Student: One arginine on this target has two acidic side chains, a phenylalanine and another arginine from the binder gathered around it. The target is a SecDF P1 head subdomain domain-containing protein from a Phycisphaerae bacterium, and the design is an 88-residue minibinder.

Target sequence: MRIRFILILLPLLMLGCNNSTGELFAIKPAWTMKMSGLTHYSLGNGLQIWVQESPIVTATDIKTARFVTDDLGNPAVRITLDPRGAERMSRFTEGHVSQPLAVFVDEALISAPVVTGQIGPDFLVMGLGDKSHAESFAERVGEMDLE

Starting binder sequence: SERYAPIQVGLFEDEGRYFLVVQFRPRTPDSDPAEEAAGRARVAEVEARLERDPRGRRLAARLRALVAAVESGALRSPERVRVSPSDQ

Structure prediction before any mutation:
């Protein structure tokens, strides 16, 4: 009787990490003018943006995420970045005034806010649809940070 | 040059701090004047609320400056603009 061993290569474990936290959330540099090497997106109001696919911050940079509502009940998620992510955001946005950031959740562009000044570690994410979607996002990001 | 009007403001209070999100829409021949009028009224309402609270005074000034910059065309191509809390 012969017993065969099937070796599972280490690279298969790397494929299991394809659910990287960067795909859950990313903020990417964007411009309102066409530039080589950037990805084009059309927004719902006819606005055109060109996005650098290398993110400034991802979900791995999130220290806390909390569901919040405005005074009218509209949902958002308050993000607090860890110090390294906050430094990258601050440095980049200092030089990016009057241009958009592309905000991605679950690989979908949900918002392209214009930078009006240097952004620190605390900010809001909107455009997540209804309350249940915003709560789900905050919960998923919080679970990843704990794990 | 393309002009924008505010159509909505989200005022959030969390952990003793205020946060704002302002949504703008381009003014086109197909724009809804009722939506723009409601947006202006909402901006005024939020400004007044922030002015009444010492924690909100600087943010009220920033909201006014933002709306003015967008409406004049000095700040271009916004769809949604976040106003971060300042030194409060």
């Amino acid at each position: 009787m012969r017993i065969r061993f099937i070796l599972i290569l280490l690279p298969l474990l790397m494929l299991g990490c394809n659910n990287s936290t960067g795909e859950l959330f990313a903020i990417k540099p964007a411009w309102t003018m066409k530039m080589s090497g950037l990805t084009h997106y059309s927004l719902g109001n006819g606005l055109q943006i060109w996005v650098q696919e290398s993110p400034i911050v991802t979900a791995t940079d999130i220290k806390t995420a909390r569901f919040v509502t405005d005074d009218l009940g509209n949902p958002a998620v308050r993000i607090t970045l860890d110090p390294r992510g906050a430094e990258r955001m601050s440095r980049f946005t200092e030089g990016h005034v009057s241009q958009p950031l592309a905000v991605f959740v679950d690989e979908a562009l949900i918002s392209a806010p214009v930078v009006t000044g240097q952004i620190g570690p605390d900010f809001l994410v909107m455009g997540l649809g209804d309350k249940s979607h915003a709560e789900s996002f905050a919960e998923r990001v919080g679970e990843m940070d704990l794990e | 040059s393309e002009r924008y009007a505010p159509i909505q403001v989200g005022l959030f209070e969390d952990e003793g701090r205020y946060f704002l999100v302002v949504q703008f829409r381009p003014r086109t021949p197909d724009s809804d004047p009722a939506e723009e009028a409601a947006g202006r009224a909402r901006v005024a309402e939020v400004e007044a609320r922030l002015e009444r609270d010492p924690r909100g005074r600087r943010l009220a000034a920033r909201l006014r400056a933002l709306v003015a910059a967008v409406e004049s065309g000095a700040l271009r191509s916004p769809e949604r603009v976040r106003v971060s809390p300042s030194d409060q």

How does that arginine fit into the interface?

Tutor: All structures and binding outcomes here come from computation, and none is a measurement. That residue is target R78, which forms salt bridges with binder D14 and E15 and lies close to binder F19 and R17. Nearby, binder F12 covers a patch that includes target V68, L124 and M126. Binder R42 and R49 pair with target D71, while the binder's third strand runs past target V114 and T116. Each step tries one mutation on the working design, the best version so far.

Student: What happens with D14P, in the binder's first strand?

Tutor: It is predicted to impair binding. Binder D14 forms salt bridges with target R66 and R78 and rests against V68, whereas the proline variant cannot be placed reliably. Proline lacks both the charge and a backbone NH, so it may cost the ion pairs and disturb the strand.

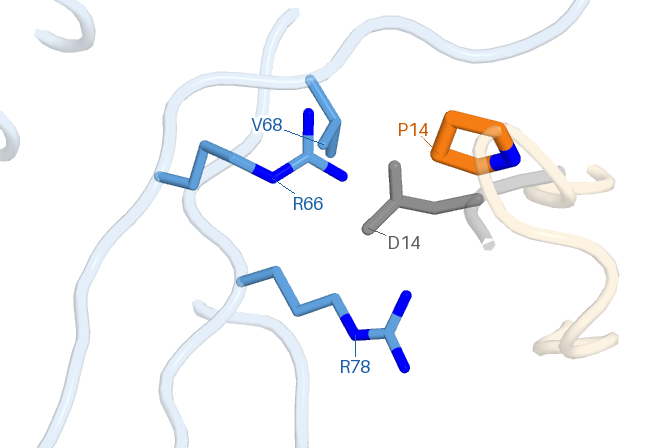
D14P near target R66, V68 and R78, with the old side chain gray, the new one orange and target residues blue. Each close-up shows one of several predicted models, with close polar atoms joined by dashes; the text follows the consensus of the predictions, so the two can differ.

Student: And R17K, in the second strand?

Tutor: Predicted binding is about the same, so R17 stays. Like arginine, lysine pairs with target D122 and sits near the similarly charged target R78. The binder shifts, and its R82 gains a hydrogen bond to the backbone of target L124, with no net benefit.

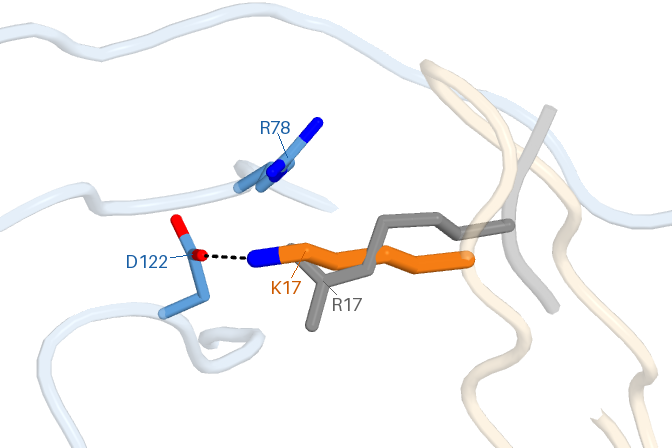
R17K with target R78 and D122.

Student: What does F19Q do, further along that strand?

Tutor: This variant is predicted to bind worse. Binder F19 lies against target R78 and L124; glutamine keeps only the leucine contact, and the binder moves. An aromatic face can suit both an arginine and a hydrocarbon side chain, a double role that an amide probably fills poorly.

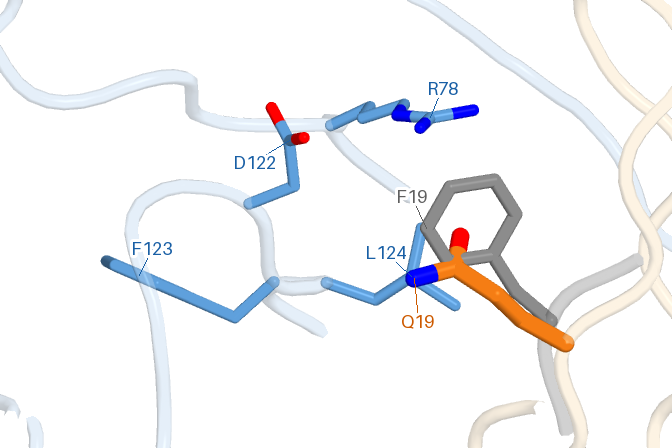
F19Q with target R78, D122, F123 and L124.

Student: What about a hydrophobic side chain there, with F19I?

Tutor: Binding is predicted to be far worse. No dependable bound arrangement emerges, so isoleucine's contacts are unknown. Hydrophobicity alone seems insufficient, perhaps because a shorter, branched side chain cannot span target R78 and L124 as the ring does.

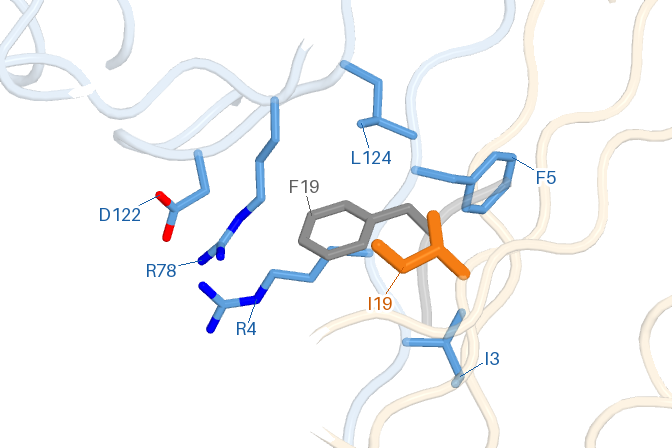
F19I with target residues including R78, D122 and L124.

Student: How does G10K fare, in the first strand?

Tutor: It makes little difference to predicted binding and is not kept. Glycine only grazes target D70, while lysine lies along D70, N74 and M126 as the binder repositions. Extra contact need not help; restraining a flexible lysine may offset the gain.

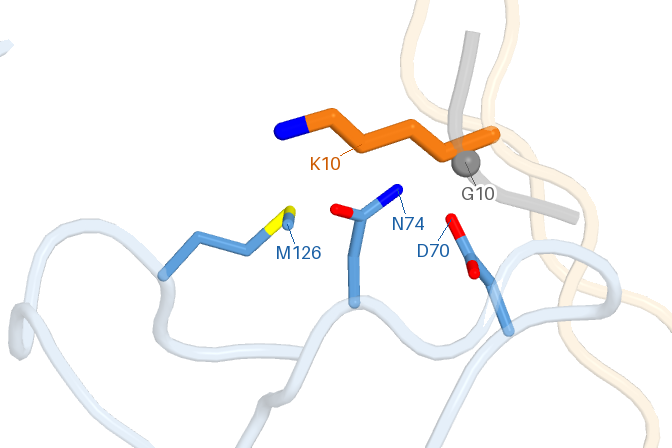
G10K with target D70, N74 and M126.

Student: And V21A, in the second strand?

Tutor: This mutation is predicted to improve binding, and it enters the working design. Valine presses against target M126, which alanine merely brushes. The smaller side chain may let the surfaces settle together more easily, though the contacts alone do not explain the gain.

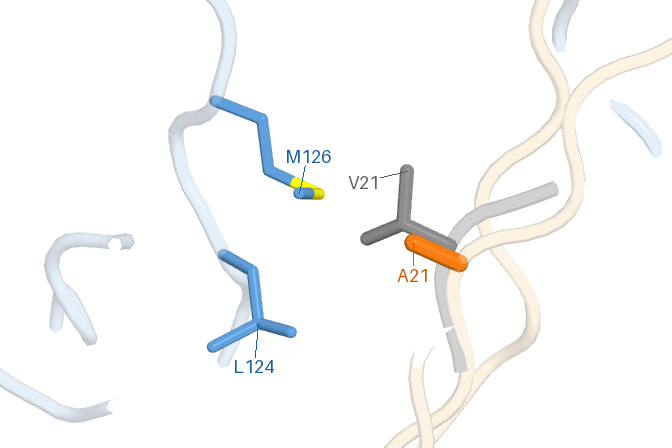
V21A with target L124 and M126.

Student: What comes of E79P, in the loop before the third strand?

Tutor: It is predicted to impair binding severely. Binder E79 touches and hydrogen bonds to target N45, but the proline variant has no trustworthy placement. Proline's constrained backbone may distort the approach to binder R80, which pairs with the backbone of target V114.

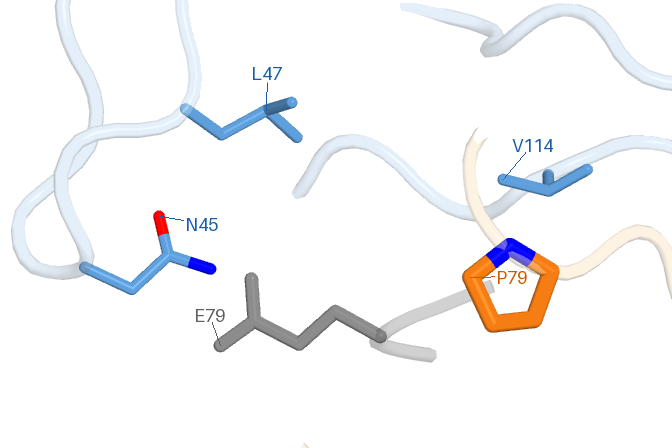
E79P, laid onto the earlier design's pose, with target N45, L47 and V114.

Student: What about R82L, within the third strand?

Tutor: The design is predicted to bind far better, so L82 joins A21 in the working design. Binder R82 touches target F123 and makes a hydrogen bond from its backbone to target T116. Leucine instead nestles among target P113, L124 and M126, a nonpolar patch that plausibly suits it better than a charged group. Elsewhere, binder L11 gains a hydrogen bond to target D71 and binder L75 meets target V114, although binder D14 loses its packing against target R78.

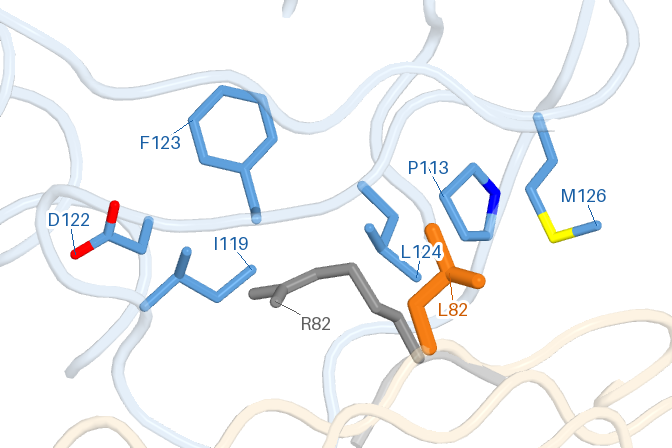
R82L with target residues including P113, F123, L124 and M126.

Student: And its neighbor, V83L?

Tutor: That step is predicted to improve binding and is carried forward too. Valine has no consistent contact with the target, and leucine only skims target T116. The benefit may be indirect: binder D14 again lies against target R78, and binder R80 now reaches target M126.

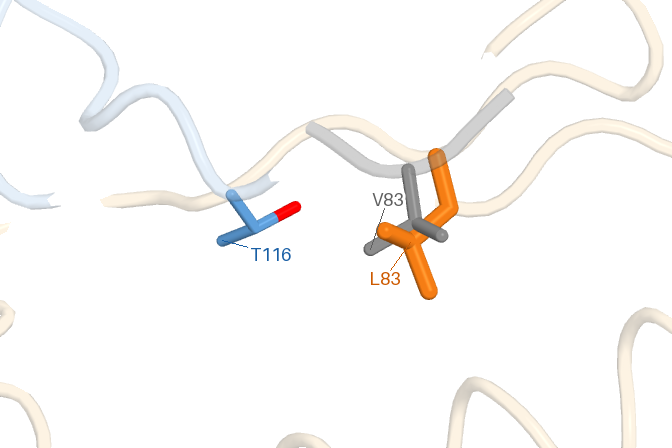
V83L with target T116.

Student: Back in the first strand, what does F12N do?

Tutor: It is predicted to bind much worse. The ring covers target V68, T69, D70, A76, L124 and M126. Asparagine hydrogen bonds to the backbone of target D70 but rests only on D70 and L124. Binder D14, R80 and L82 also lose packing contacts. A polar amide is probably a poor cover for this largely hydrophobic surface.

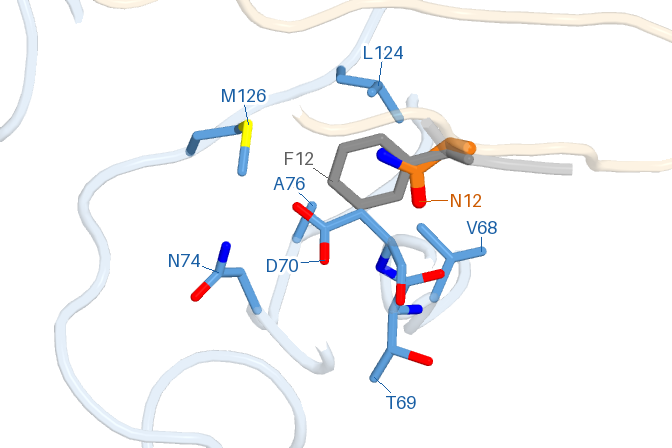
F12N with target residues including V68, D70, A76, L124 and M126.

Student: How about E79M?

Tutor: Predicted binding is essentially unchanged, and E79 remains. In the current working design, glutamate hydrogen bonds to the backbone of target A112; methionine leans on target N45 instead. The charge appears dispensable, which supports a backbone explanation for the proline result.

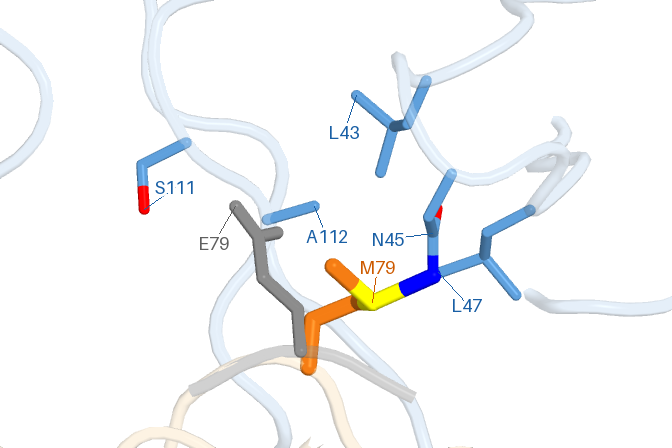
E79M with target L43, N45, L47, S111 and A112.

Student: What happens with F12V?

Tutor: It is predicted to bind about as well as the working design, which keeps F12. Valine retains target V68, D70 and L124 from the ring's broader footprint. Binder L82 loses target L124 and M126, while binder P78 gains target V114. Set beside asparagine, valine suggests that nonpolar character, and perhaps a liking for strands, matters more here than aromaticity.

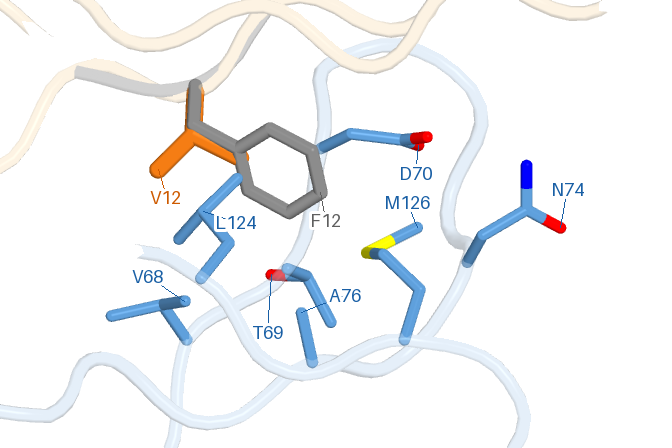
F12V with target residues including V68, D70, A76, L124 and M126.

Student: And V81Y, in the third strand?

Tutor: This is predicted to impair binding greatly. Tyrosine keeps valine's contact with target T116 and adds V114. However, binder R80 leaves target M126, and binder Q88 loses its backbone pairing with target Q118. The bulky ring may keep the strand and the tail beyond it from seating properly.

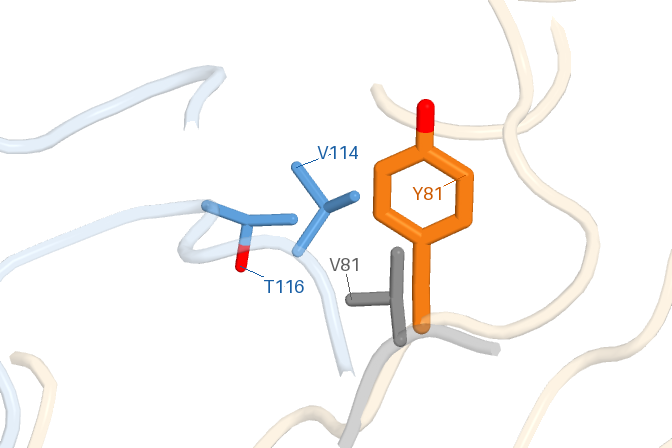
V81Y with target V114 and T116.

Student: What does R76V do in the preceding loop?

Tutor: The prediction hardly moves, so the mutation is left out. Arginine lightly touches target S98 and V114, and valine just grazes V114. Binder E79 picks up contacts with target L43 and A112, but binder position 76 itself looks peripheral.

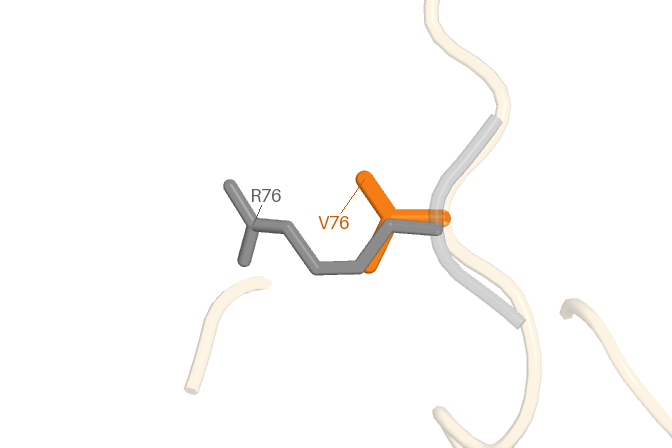
R76V, with no target residue near enough to be drawn.

Student: And S77N beside it?

Tutor: Predicted binding stays level, and S77 is retained. Serine's faint contact with target V114 gives way to asparagine resting on target L47, while binder R80 loses target M126. The gain and loss may cancel.

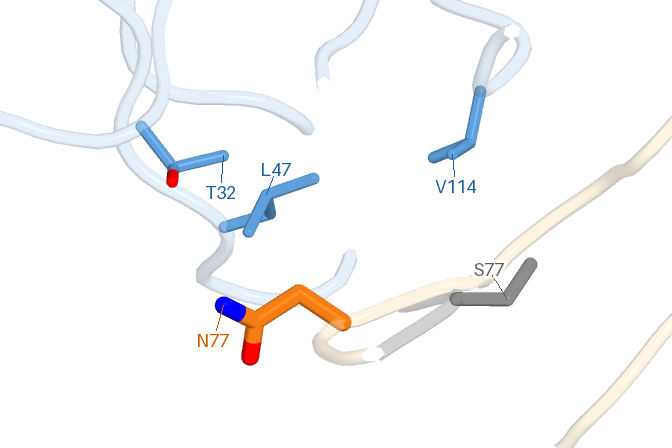
S77N with target T32, L47 and V114.

Student: How does L11H fare, in the first strand?

Tutor: The histidine variant is predicted to bind worse. The backbone of binder L11 hydrogen bonds to both the backbone and the side chain of target D71, and with histidine only the backbone pairing survives. A side chain can apparently matter through how it positions its own main chain.

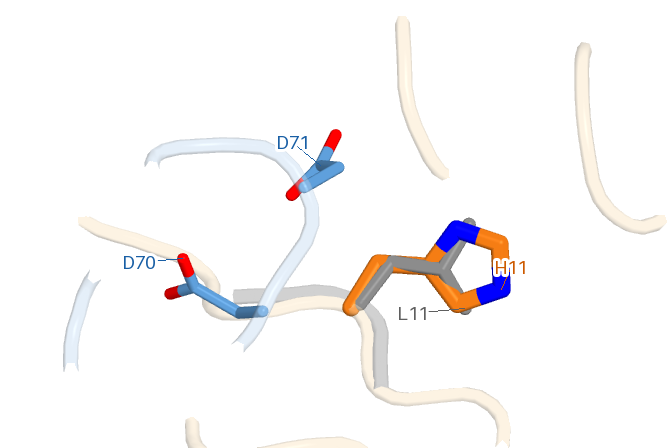
L11H with target D70 and D71.

Student: What about F19T?

Tutor: Threonine is predicted to impair binding sharply. It touches target L124 but, like glutamine, misses target R78. Binder E15 also loses its salt bridge to that arginine, binder L82 loses target M126, and binder S84 loses its hydrogen bond to the backbone of target D122. All three replacements are consistent with a need for the ring's breadth.

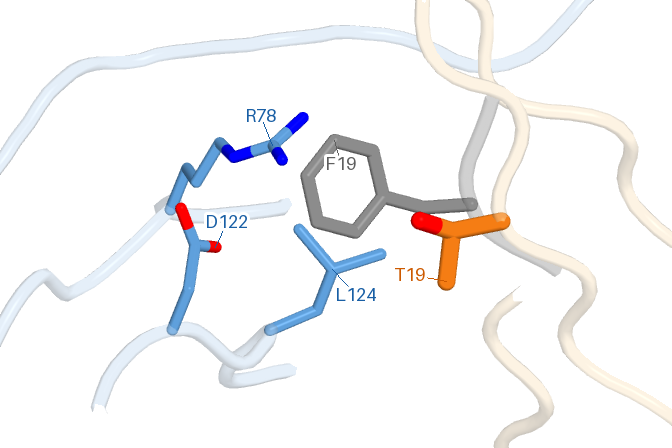
F19T with target R78, D122 and L124.

Student: What follows from L75P, in the loop before the third strand?

Tutor: It is predicted to bind far worse. Leucine rests on target S98, whereas proline makes no lasting contact, and binder R80 parts from target M126. So large an effect may reflect a change in loop shape as well as the missing side chain.

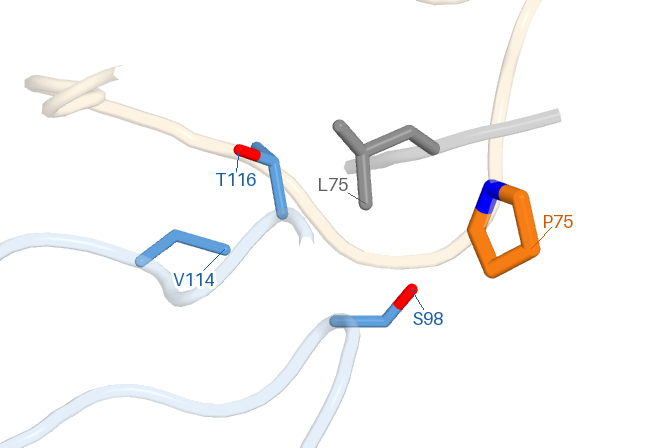
L75P with target S98, V114 and T116.

Student: And L20I, in the second strand?

Tutor: No appreciable change in binding is predicted, so L20 stays. Either residue makes only glancing contact with target L124, which probably explains the tolerance. Binder R80 gains a hydrogen bond to target S111 without evident benefit.

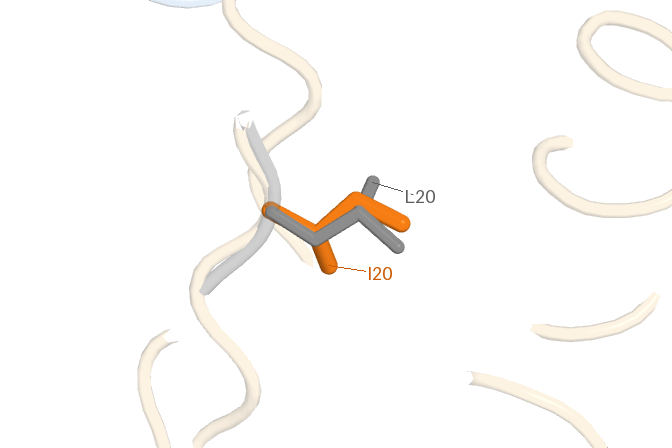
L20I, with no target residue close enough to appear.

Student: Which design comes out best overall?

Tutor: The one carrying V21A, R82L and V83L. It is predicted to bind far better than the starting design, and its interface is modelled with confidence.

Final binder sequence: SERYAPIQVGLFEDEGRYFLAVQFRPRTPDSDPAEEAAGRARVAEVEARLERDPRGRRLAARLRALVAAVESGALRSPERVLLSPSDQ

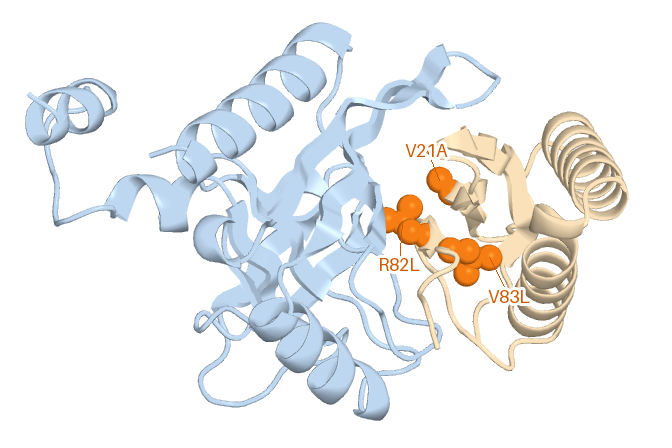
The final complex, with the target pale blue, the binder pale orange and the side chains changed by V21A, R82L and V83L as orange spheres.

Student: So what does this target want from a binder?

Tutor: The predictions favor well-fitted nonpolar cover around target L124 and M126. On the binder, that means leucine at 82, also reaching target P113; a hydrophobic residue at 12, where phenylalanine and valine both serve; and a small alanine at 21. Binder position 19 is stricter, favoring phenylalanine across target R78 and L124 over every replacement tried. Leucine at binder 83 helps, probably indirectly.

Around that center, the favored design keeps acidic binder D14 facing target R66 and R78, and a positive charge at binder 17 beside target D122. It also preserves backbone hydrogen bonds from binder L11, R80 and Q88 to target D71, V114 and Q118, respectively.

The predictions argue against proline at binder positions 14, 75 and 79, asparagine at 12, histidine at 11 and a bulky tyrosine at 81. The other changes tried at binder 10, 20, 76, 77 and 79 are tolerated but bring no predicted gain, even when they add contacts.